The target is the acyl-CoA thioester hydrolase YbgC from Coriobacteriia.

Target sequence: MRVCTPITIRYAETDMMGVVYHANYLLYFEDARTAFLEAIGFPYERIEKAGLVSPVVDLSVSFGEPLRYGDIATVRTRIISSRPTKTVYAYEVFKQGQDPDMARPCCTGRSTHCLVDAETFKPVSVKRALPELYARYAEVIEPEEGKDAAHGCAQKKEDGR

Starting binder: GDLVLVDAEPYERDGEVRVRFRPRTEDGSSAAIVDQVAESDDATLDNLRVTVLFRVANGWVFEVTYRVEDGRESLRIRLVS

Modelled complex:
């Protein structure tokens, strides 16, 4: 399952040159995760009502062509790994007019999340604490395999990774 | 969430390449730099690597690596304690 989340670039999110600051991409990924959880029928509020939170423990971002004020962007999100104690999301950022199946993303990212008790911050198992969420992750997971799909296009340079 | 938000800006001053890190938390609480390690003596604006440690309010420490590799920027933010 891949969820596309539209992003509106605000003036306050950009530097003097109109380029989006690095930190704001992390917020776009957060918005995309929120949308992903809603799309699978397990909104983040259900995690909070269980007395749990899901912090980011590892995040990597590769920046390509910058986003600028006035751009329309989309974050395409998937879950690439689901273990009892850790979930990994992958993100691809596209500008308007780019075909996500053909274009190289202008930014890519991955985030690793654990599940913790909201009061103690001690780790808990998603499989044990939220078995419905864990089952939905298993239904929608898409491991990294997009390289072969990108190479099937009539492009000068087909390797997008 | 306790998402660490980091801006990293490379710049050149007196012939030396440096990186300005500006950490913040999503809720507006401060994050403090507790250590910084430059890992390249021959750094240029197109090829550099700098690592810093940030402590956030809950006591967690994140390692942040900013890297430029032939002009391509990347960030890694990893919980280390």
């Amino acid at each position: 399952m891949r969820v596309c989340t539209p992003i509106t670039i605000r003036y306050a999110e950009t530097d003097m040159m109109g380029v989006v600051y690095h930190a704001n991409y992390l917020l776009y990924f957060e918005d995309a995760r929120t949308a992903f959880l809603e799309a699978i029928g397990f909104p983040y509020e259900r995690i909070e009502k269980a007395g749990l939170v899901s912090p980011v423990v590892d995040l990597s971002v590769s920046f390509g062509e910058p986003l600028r004020y006035g751009d329309i962007a989309t974050v395409r999100t998937r879950i690439i790994s689901s273990r009892p104690t850790k979930t990994v999301y992958a993100y691809e950022v596209f500008k308007q007019g780019q075909d996500p199946d053909m274009a190289r993303p202008c930014c890519t990212g991955r985030s690793t999340h654990c599940l913790v008790d909201a009061e103690t911050f001690k780790p808990v198992s998603v499989k044990r604490a939220l078995p419905e969420l864990y089952a939905r992750y298993a239904e929608v997971i898409e491991p990294e395999e997009g390289k072969d799909a990108a190479h099937g296009c009539a492009q000068k340079k087909e390797d997008g990774r | 969430g306790d998402l660490v938000l980091v801006d990293a800006e490379p710049y050149e001053r007196d012939g030396e390449v440096r990186v300005r890190f500006r950490p913040r938390t999503e809720d507006g609480s401060s994050a403090a730099i507790v250590d910084q390690v430059a890992e390249s003596d021959d750094a240029t604006l197109d090829n550099l690597r700098v690592t810093v440690l940030f402590r956030v309010a809950n006591g967690w420490v994140f390692e942040v690596t900013y890297r430029v590799e032939d002009g391509r920027e990347s960030l890694r933010i990893r919980l280390v304690s």

Every structure and outcome here is a computed prediction, and none rests on a binding measurement.

## Round 1

Glu73→Pro + Arg76→Ser scores level with the starting design, which is kept. Both positions lie on the binder's sixth strand, which pairs with a target strand. Proline keeps the backbone bond to target Phe63 and packs against target His22 instead of hydrogen-bonding to it. Serine gives up the salt bridge to target Asp58, so neither polar contact appears indispensable.

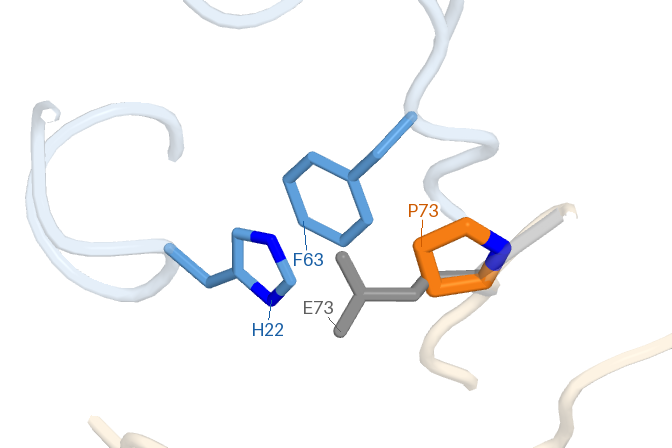
Glu73→Pro beside target His22 and Phe63, with the old side chain gray, the new one orange and target residues blue. Here and below, any dashes link polar atoms that lie close in one sampled model; the text counts only contacts that most of the models share.

## Round 2

Glu73→Leu + Ser74→Leu + Arg76→Lys scores far below the starting design. Leu73 trades the hydrogen bond to target His22 for packing, Leu74 rests on target Ser62, and Lys76 preserves the salt bridge. Binder Asp7 slips off target Tyr21, but the contacts hardly explain so large a drop.

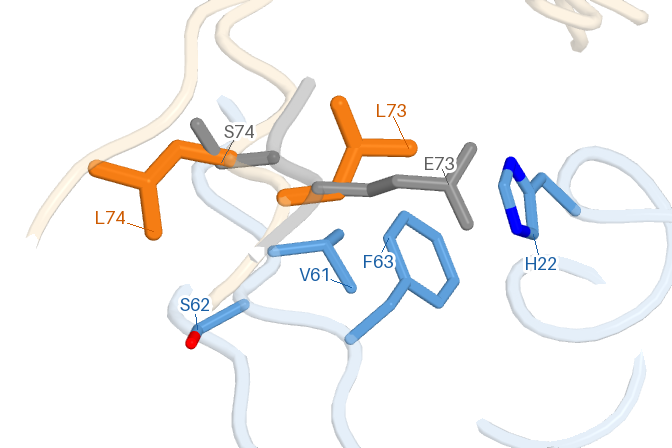
Glu73→Leu + Ser74→Leu with target His22, Val61, Ser62 and Phe63.

## Round 3

Glu73→Ile + Arg76→Tyr scores below the starting design. Isoleucine lies against target His22 and Phe63 but has no polar group to offer the histidine. Tyrosine still covers target Ser60, without a charge to pair with Asp58. Round 1 tolerated losing both polar contacts, so the shapes of these replacements may matter.

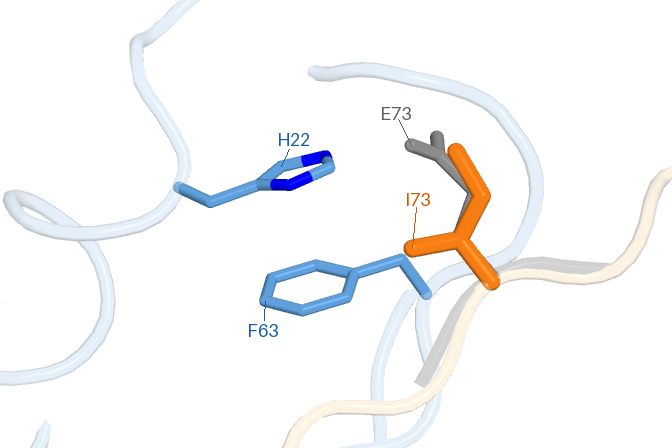
Glu73→Ile with target His22 and Phe63.

## Round 4

With Val6→Asp + Glu73→Val, the design scores below the start. Val73 packs much as isoleucine did, while Asp6, on the first strand, only grazes target Ala23. Nearby, binder Leu3, Leu5 and Asp7 lose their packing on target Leu26, Leu27 and Tyr21, respectively, which suggests that this end of the binder sits less snugly.

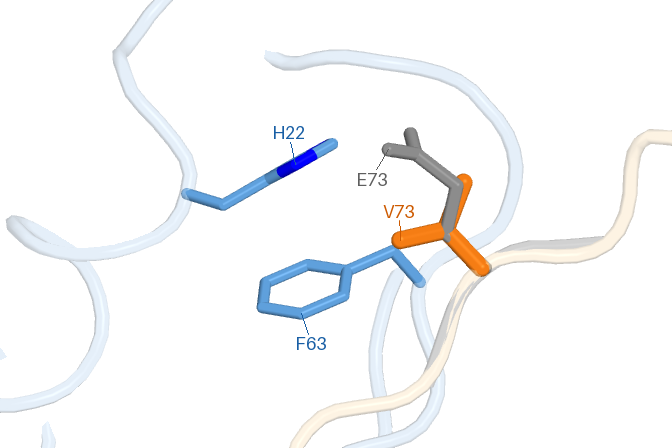
Glu73→Val with target His22 and Phe63.

## Round 5

Glu26→Arg + Val50→Ser + Phe62→Tyr scores above the start and becomes the best design so far. Binder Glu26, in a loop, held its negative charge close to Glu30 on a target helix, and arginine turns that likely repulsion into a salt bridge. On the fifth strand, the hydroxyl added by Tyr62 reaches the backbone of target Val56. Ser50, like the valine before it, makes no lasting target contact. Either new bond could contribute to the gain.

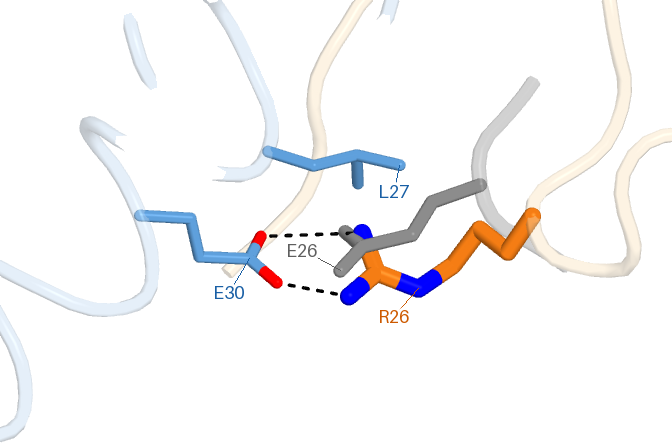
Glu26→Arg with target Leu27 and Glu30.

## Round 6

Val6→Thr + Arg76→Leu scores below the round 5 design. Threonine, like valine, only brushes the target. Leucine stays against target Ser60 but cannot form the salt bridge to Asp58. A hydrophobic group may be a poor neighbor for these polar residues, though Thr6 could share the blame.

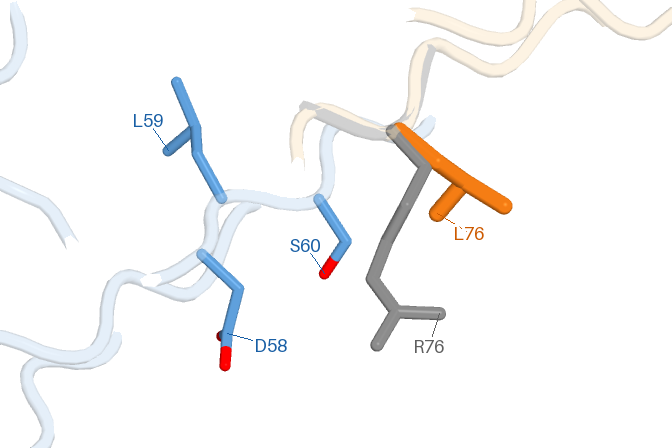
Arg76→Leu with target Asp58, Leu59 and Ser60.

## Round 7

Ala8→Tyr + Arg26→Asn + Ile77→Leu scores far below the best design so far. Asn26 drops the salt bridge to target Glu30, and Leu77 keeps its backbone bond to target Leu59 but no longer packs on it. Tyr8 packs and hydrogen-bonds against target His22, while binder Asp7 loses its bonds to the backbone of His22 and Ala23, and binder Glu73 its bond to His22. The large ring may be crowding out its neighbors.

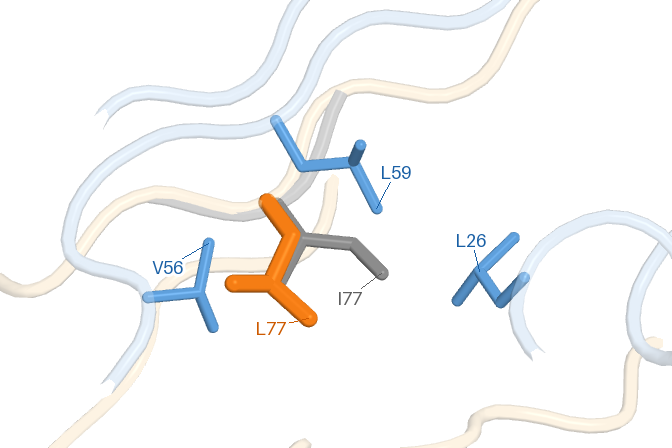
Ile77→Leu with target Leu26, Val56 and Leu59.

## Round 8

The combination Leu3→Met + Tyr62→Ile + Leu75→Trp also scores far below the best design so far. Met3 loses leucine's packing on target Leu26 and Glu30, and Ile62 has no hydroxyl for target Val56. Trp75 spreads over target His22, Ala23 and Phe63, but binder Asp7 stops packing on Ala23 and binder Ala8 loses its bond to His22. Here too, bulk beside the histidine may displace the first strand.

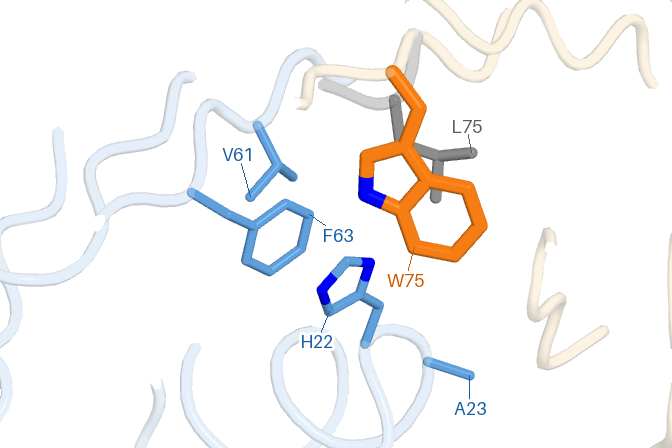
Leu75→Trp with target His22, Ala23, Val61 and Phe63.

## Round 9

Gly1→Phe + Asp7→Leu + Glu73→Ser scores below the best design so far. Phe1 finds new packing on target Glu30 and Tyr44. Leu7 still sits on target Tyr21 and Ala23 but cannot accept hydrogen bonds from the target backbone, and binder Ala8 lets go of His22 as well. Ser73 retains only the backbone pairing with target Phe63. The added packing apparently fails to cover these losses.

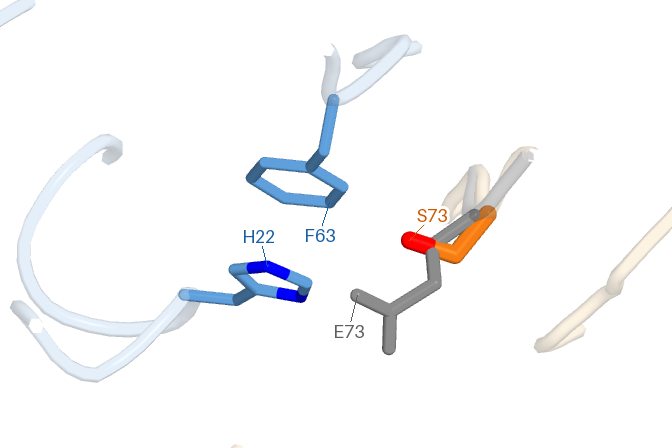
Glu73→Ser with target His22 and Phe63.

## Round 10

Asp7→Trp + Leu79→Tyr scores below the best design so far. At the end of the sixth strand, tyrosine reproduces leucine's backbone bond and packing with target Val57. Trp7 covers target Tyr21 and Ala23, but aspartate's hydrogen bonds vanish, along with the one from binder Ala8. That makes position 7 the likelier cause.

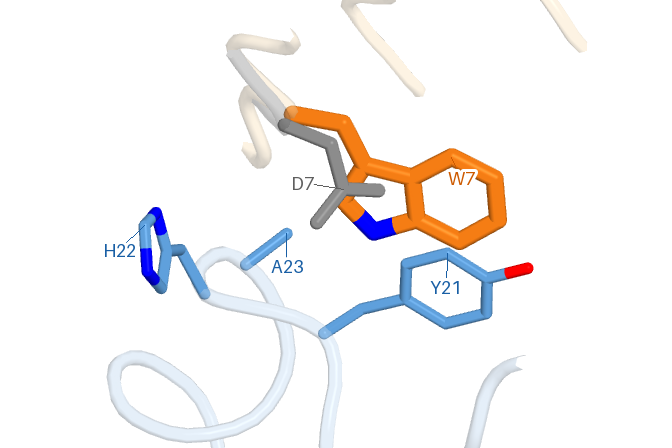
Asp7→Trp with target Tyr21, His22 and Ala23.

## Round 11

Leu3→Ala + Asp7→Glu scores about the same as the round 5 design, which stays in place. Ala3 exchanges packing on target Leu26 and Glu30 for a backbone hydrogen bond to Glu30. Glu7 keeps the bonds to the backbone of target His22 and Ala23 and adds one to the histidine side chain. The carboxylate, rather than its exact reach, seems to be what counts.

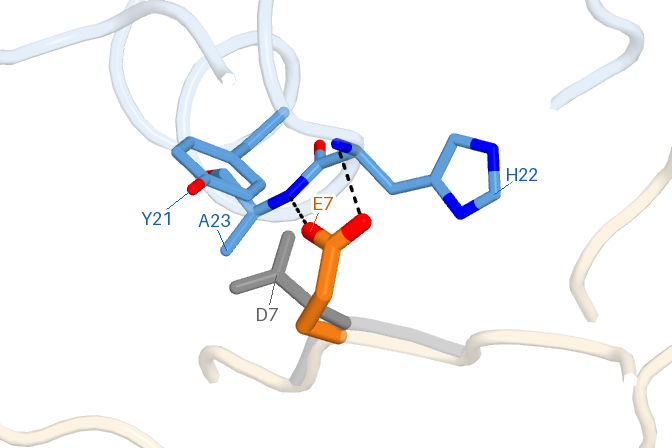
Asp7→Glu with target Tyr21, His22 and Ala23.

## Round 12

Gln36→Arg + Val64→Ile scores above the round 5 design and replaces it as the best so far. These positions, on the third and fifth strands, make no stable target contact before or after, so any effect is presumably indirect. Binder Val6 gains a backbone bond to target Ala23, binder Arg26 packs on target Leu27, and binder Leu75 settles against target His22. Meanwhile, binder Arg24 and Tyr62 lose their bonds to target Asn24 and Val56, so neither bond looks essential.

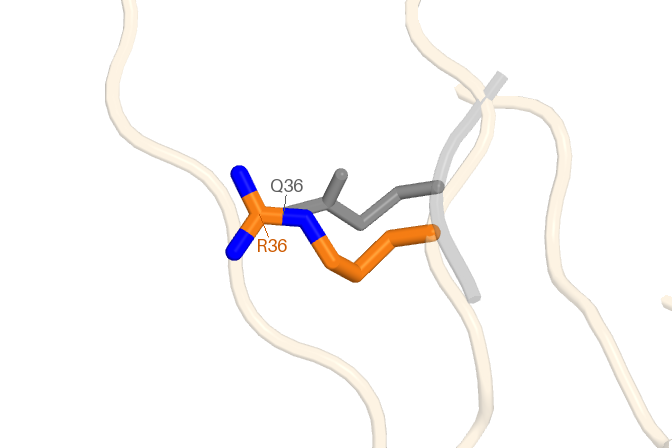
Gln36→Arg, with no target residue near enough to be drawn.

## Round 13

Leu5→Ile + Ala8→Asn + Arg76→Ile scores below the round 12 design. Ile5 packs on target Leu26 and Leu27 just as leucine did. However, Asn8 lacks alanine's backbone bond to target His22, and Ile76 gives up the salt bridge to target Asp58. Binder Glu73 also loses its bond to His22, and binder Leu75 lifts off His22 and Phe63, leaving several plausible causes.

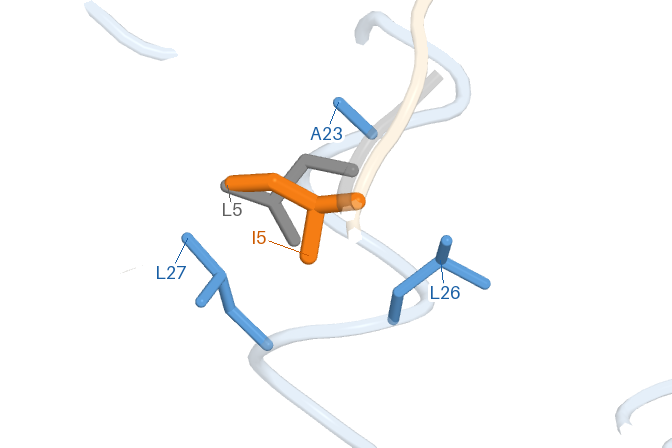
Leu5→Ile with target Ala23, Leu26 and Leu27.

## Round 14

Arg26→Asn + Arg72→Glu scores on a par with the round 12 design, which is retained. Asn26 gives up the salt bridge to target Glu30 and most contact with Leu27. Position 72, which only skimmed target Phe63, now forms a salt bridge to target Arg104. One ion pair may offset the other, or a neutral residue at 26 may suffice. Either way, Asn26 alone is unlikely to explain the drop in round 7.

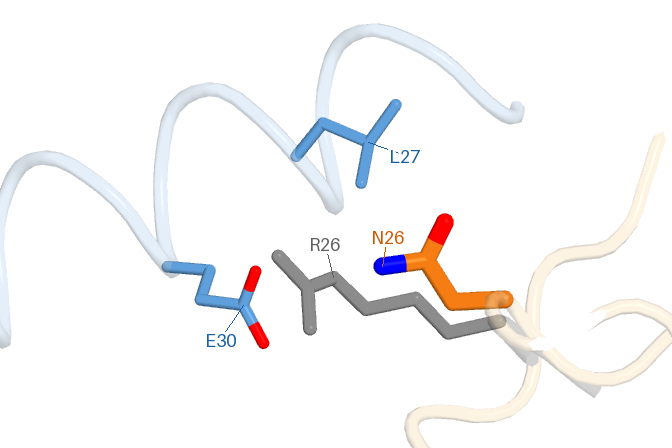
Arg26→Asn with target Leu27 and Glu30.

## Round 15

With Asp7→Tyr + Arg78→Thr, the design scores below the best so far. Thr78 hydrogen-bonds to target Asp58, where arginine only packed. Tyr7 lies against target Tyr21 and His22 but, like leucine and tryptophan, forfeits the bonds to the target backbone and takes the binder Ala8 bond with them. The repetition again points to position 7.

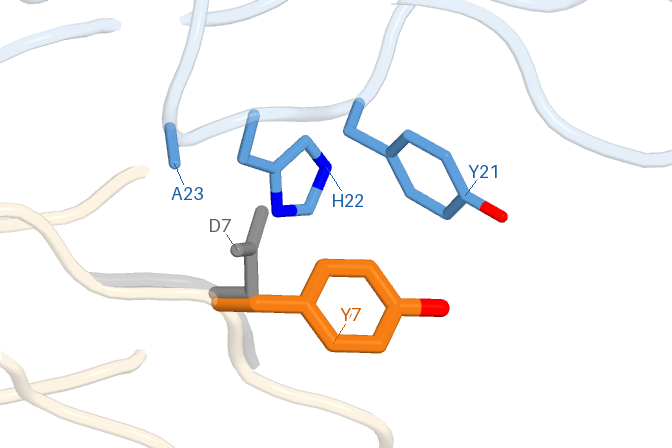
Asp7→Tyr with target Tyr21, His22 and Ala23.

## Round 16

Arg26→Leu + Glu73→Ser + Leu75→Asn scores far below the best design so far. Leu26 leaves target Leu27 and Glu30 altogether. Ser73 and Asn75 keep their backbone pairing, but both lose contact with target His22, and binder Val6 and Ala8 lose their backbone bonds to target Ala23 and His22. The drop probably reflects several parts of the interface loosening together.

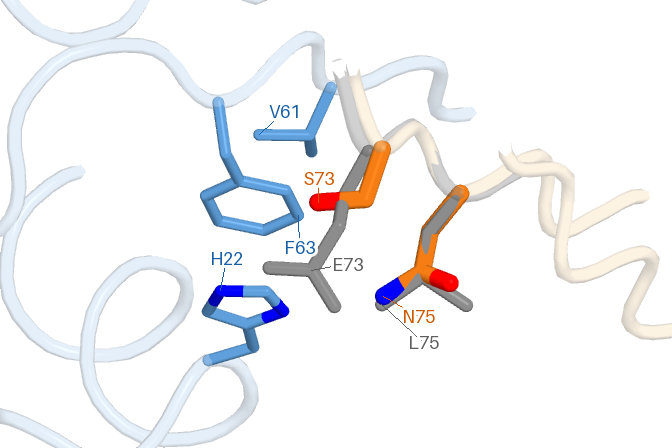
Leu75→Asn + Glu73→Ser with target His22, Val61 and Phe63.

## The final design

The best design overall comes from round 12. It carries Glu26→Arg + Gln36→Arg + Val50→Ser + Phe62→Tyr + Val64→Ile and scores far above the start, with a confidently predicted interface.

Final binder: GDLVLVDAEPYERDGEVRVRFRPRTRDGSSAAIVDRVAESDDATLDNLRSTVLFRVANGWVYEITYRVEDGRESLRIRLVS

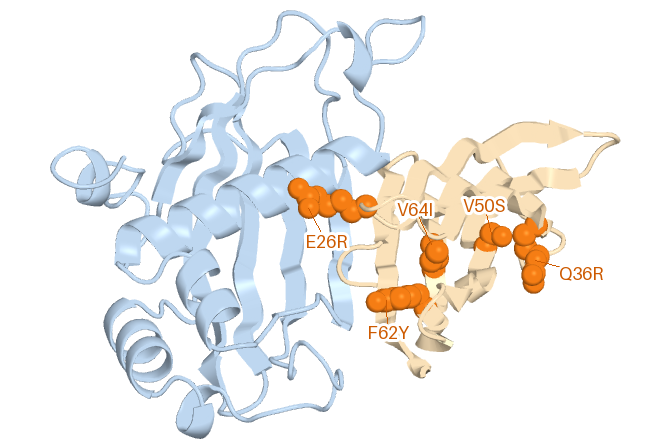
The whole final complex, with the target pale blue, the binder pale orange and side chains that differ from the start as orange spheres.

## What this target wants

The predictions favor a binder that extends the target's sheet, with binder positions 73, 75, 77 and 79 pairing through the backbone with target Phe63, Val61, Leu59 and Val57. The preferred design has mid-sized aliphatic side chains at 75, 77 and 79, and glutamate at 73 reaching target His22. Arginine at 76 complements target Asp58. Proline at 73 with serine at 76 is tolerated, whereas every design with a large hydrophobic residue at 76 scores lower.

The most consistent preference is for a carboxylate at binder position 7, aspartate or glutamate, bonding to the backbone of target His22 and Ala23. Beside it, the predictions favor a small alanine at 8 and an aliphatic residue at 5 against target Leu26 and Leu27. At binder position 26 they favor arginine facing target Glu30, though asparagine serves when accompanied by Glu72.

The things to avoid appear to be a negative charge beside target Glu30, a hydrophobic or aromatic residue at binder position 7, and large rings at 8 or 75 that may crowd target His22. Since every mutation was tested alongside others, these preferences remain inferences from combinations.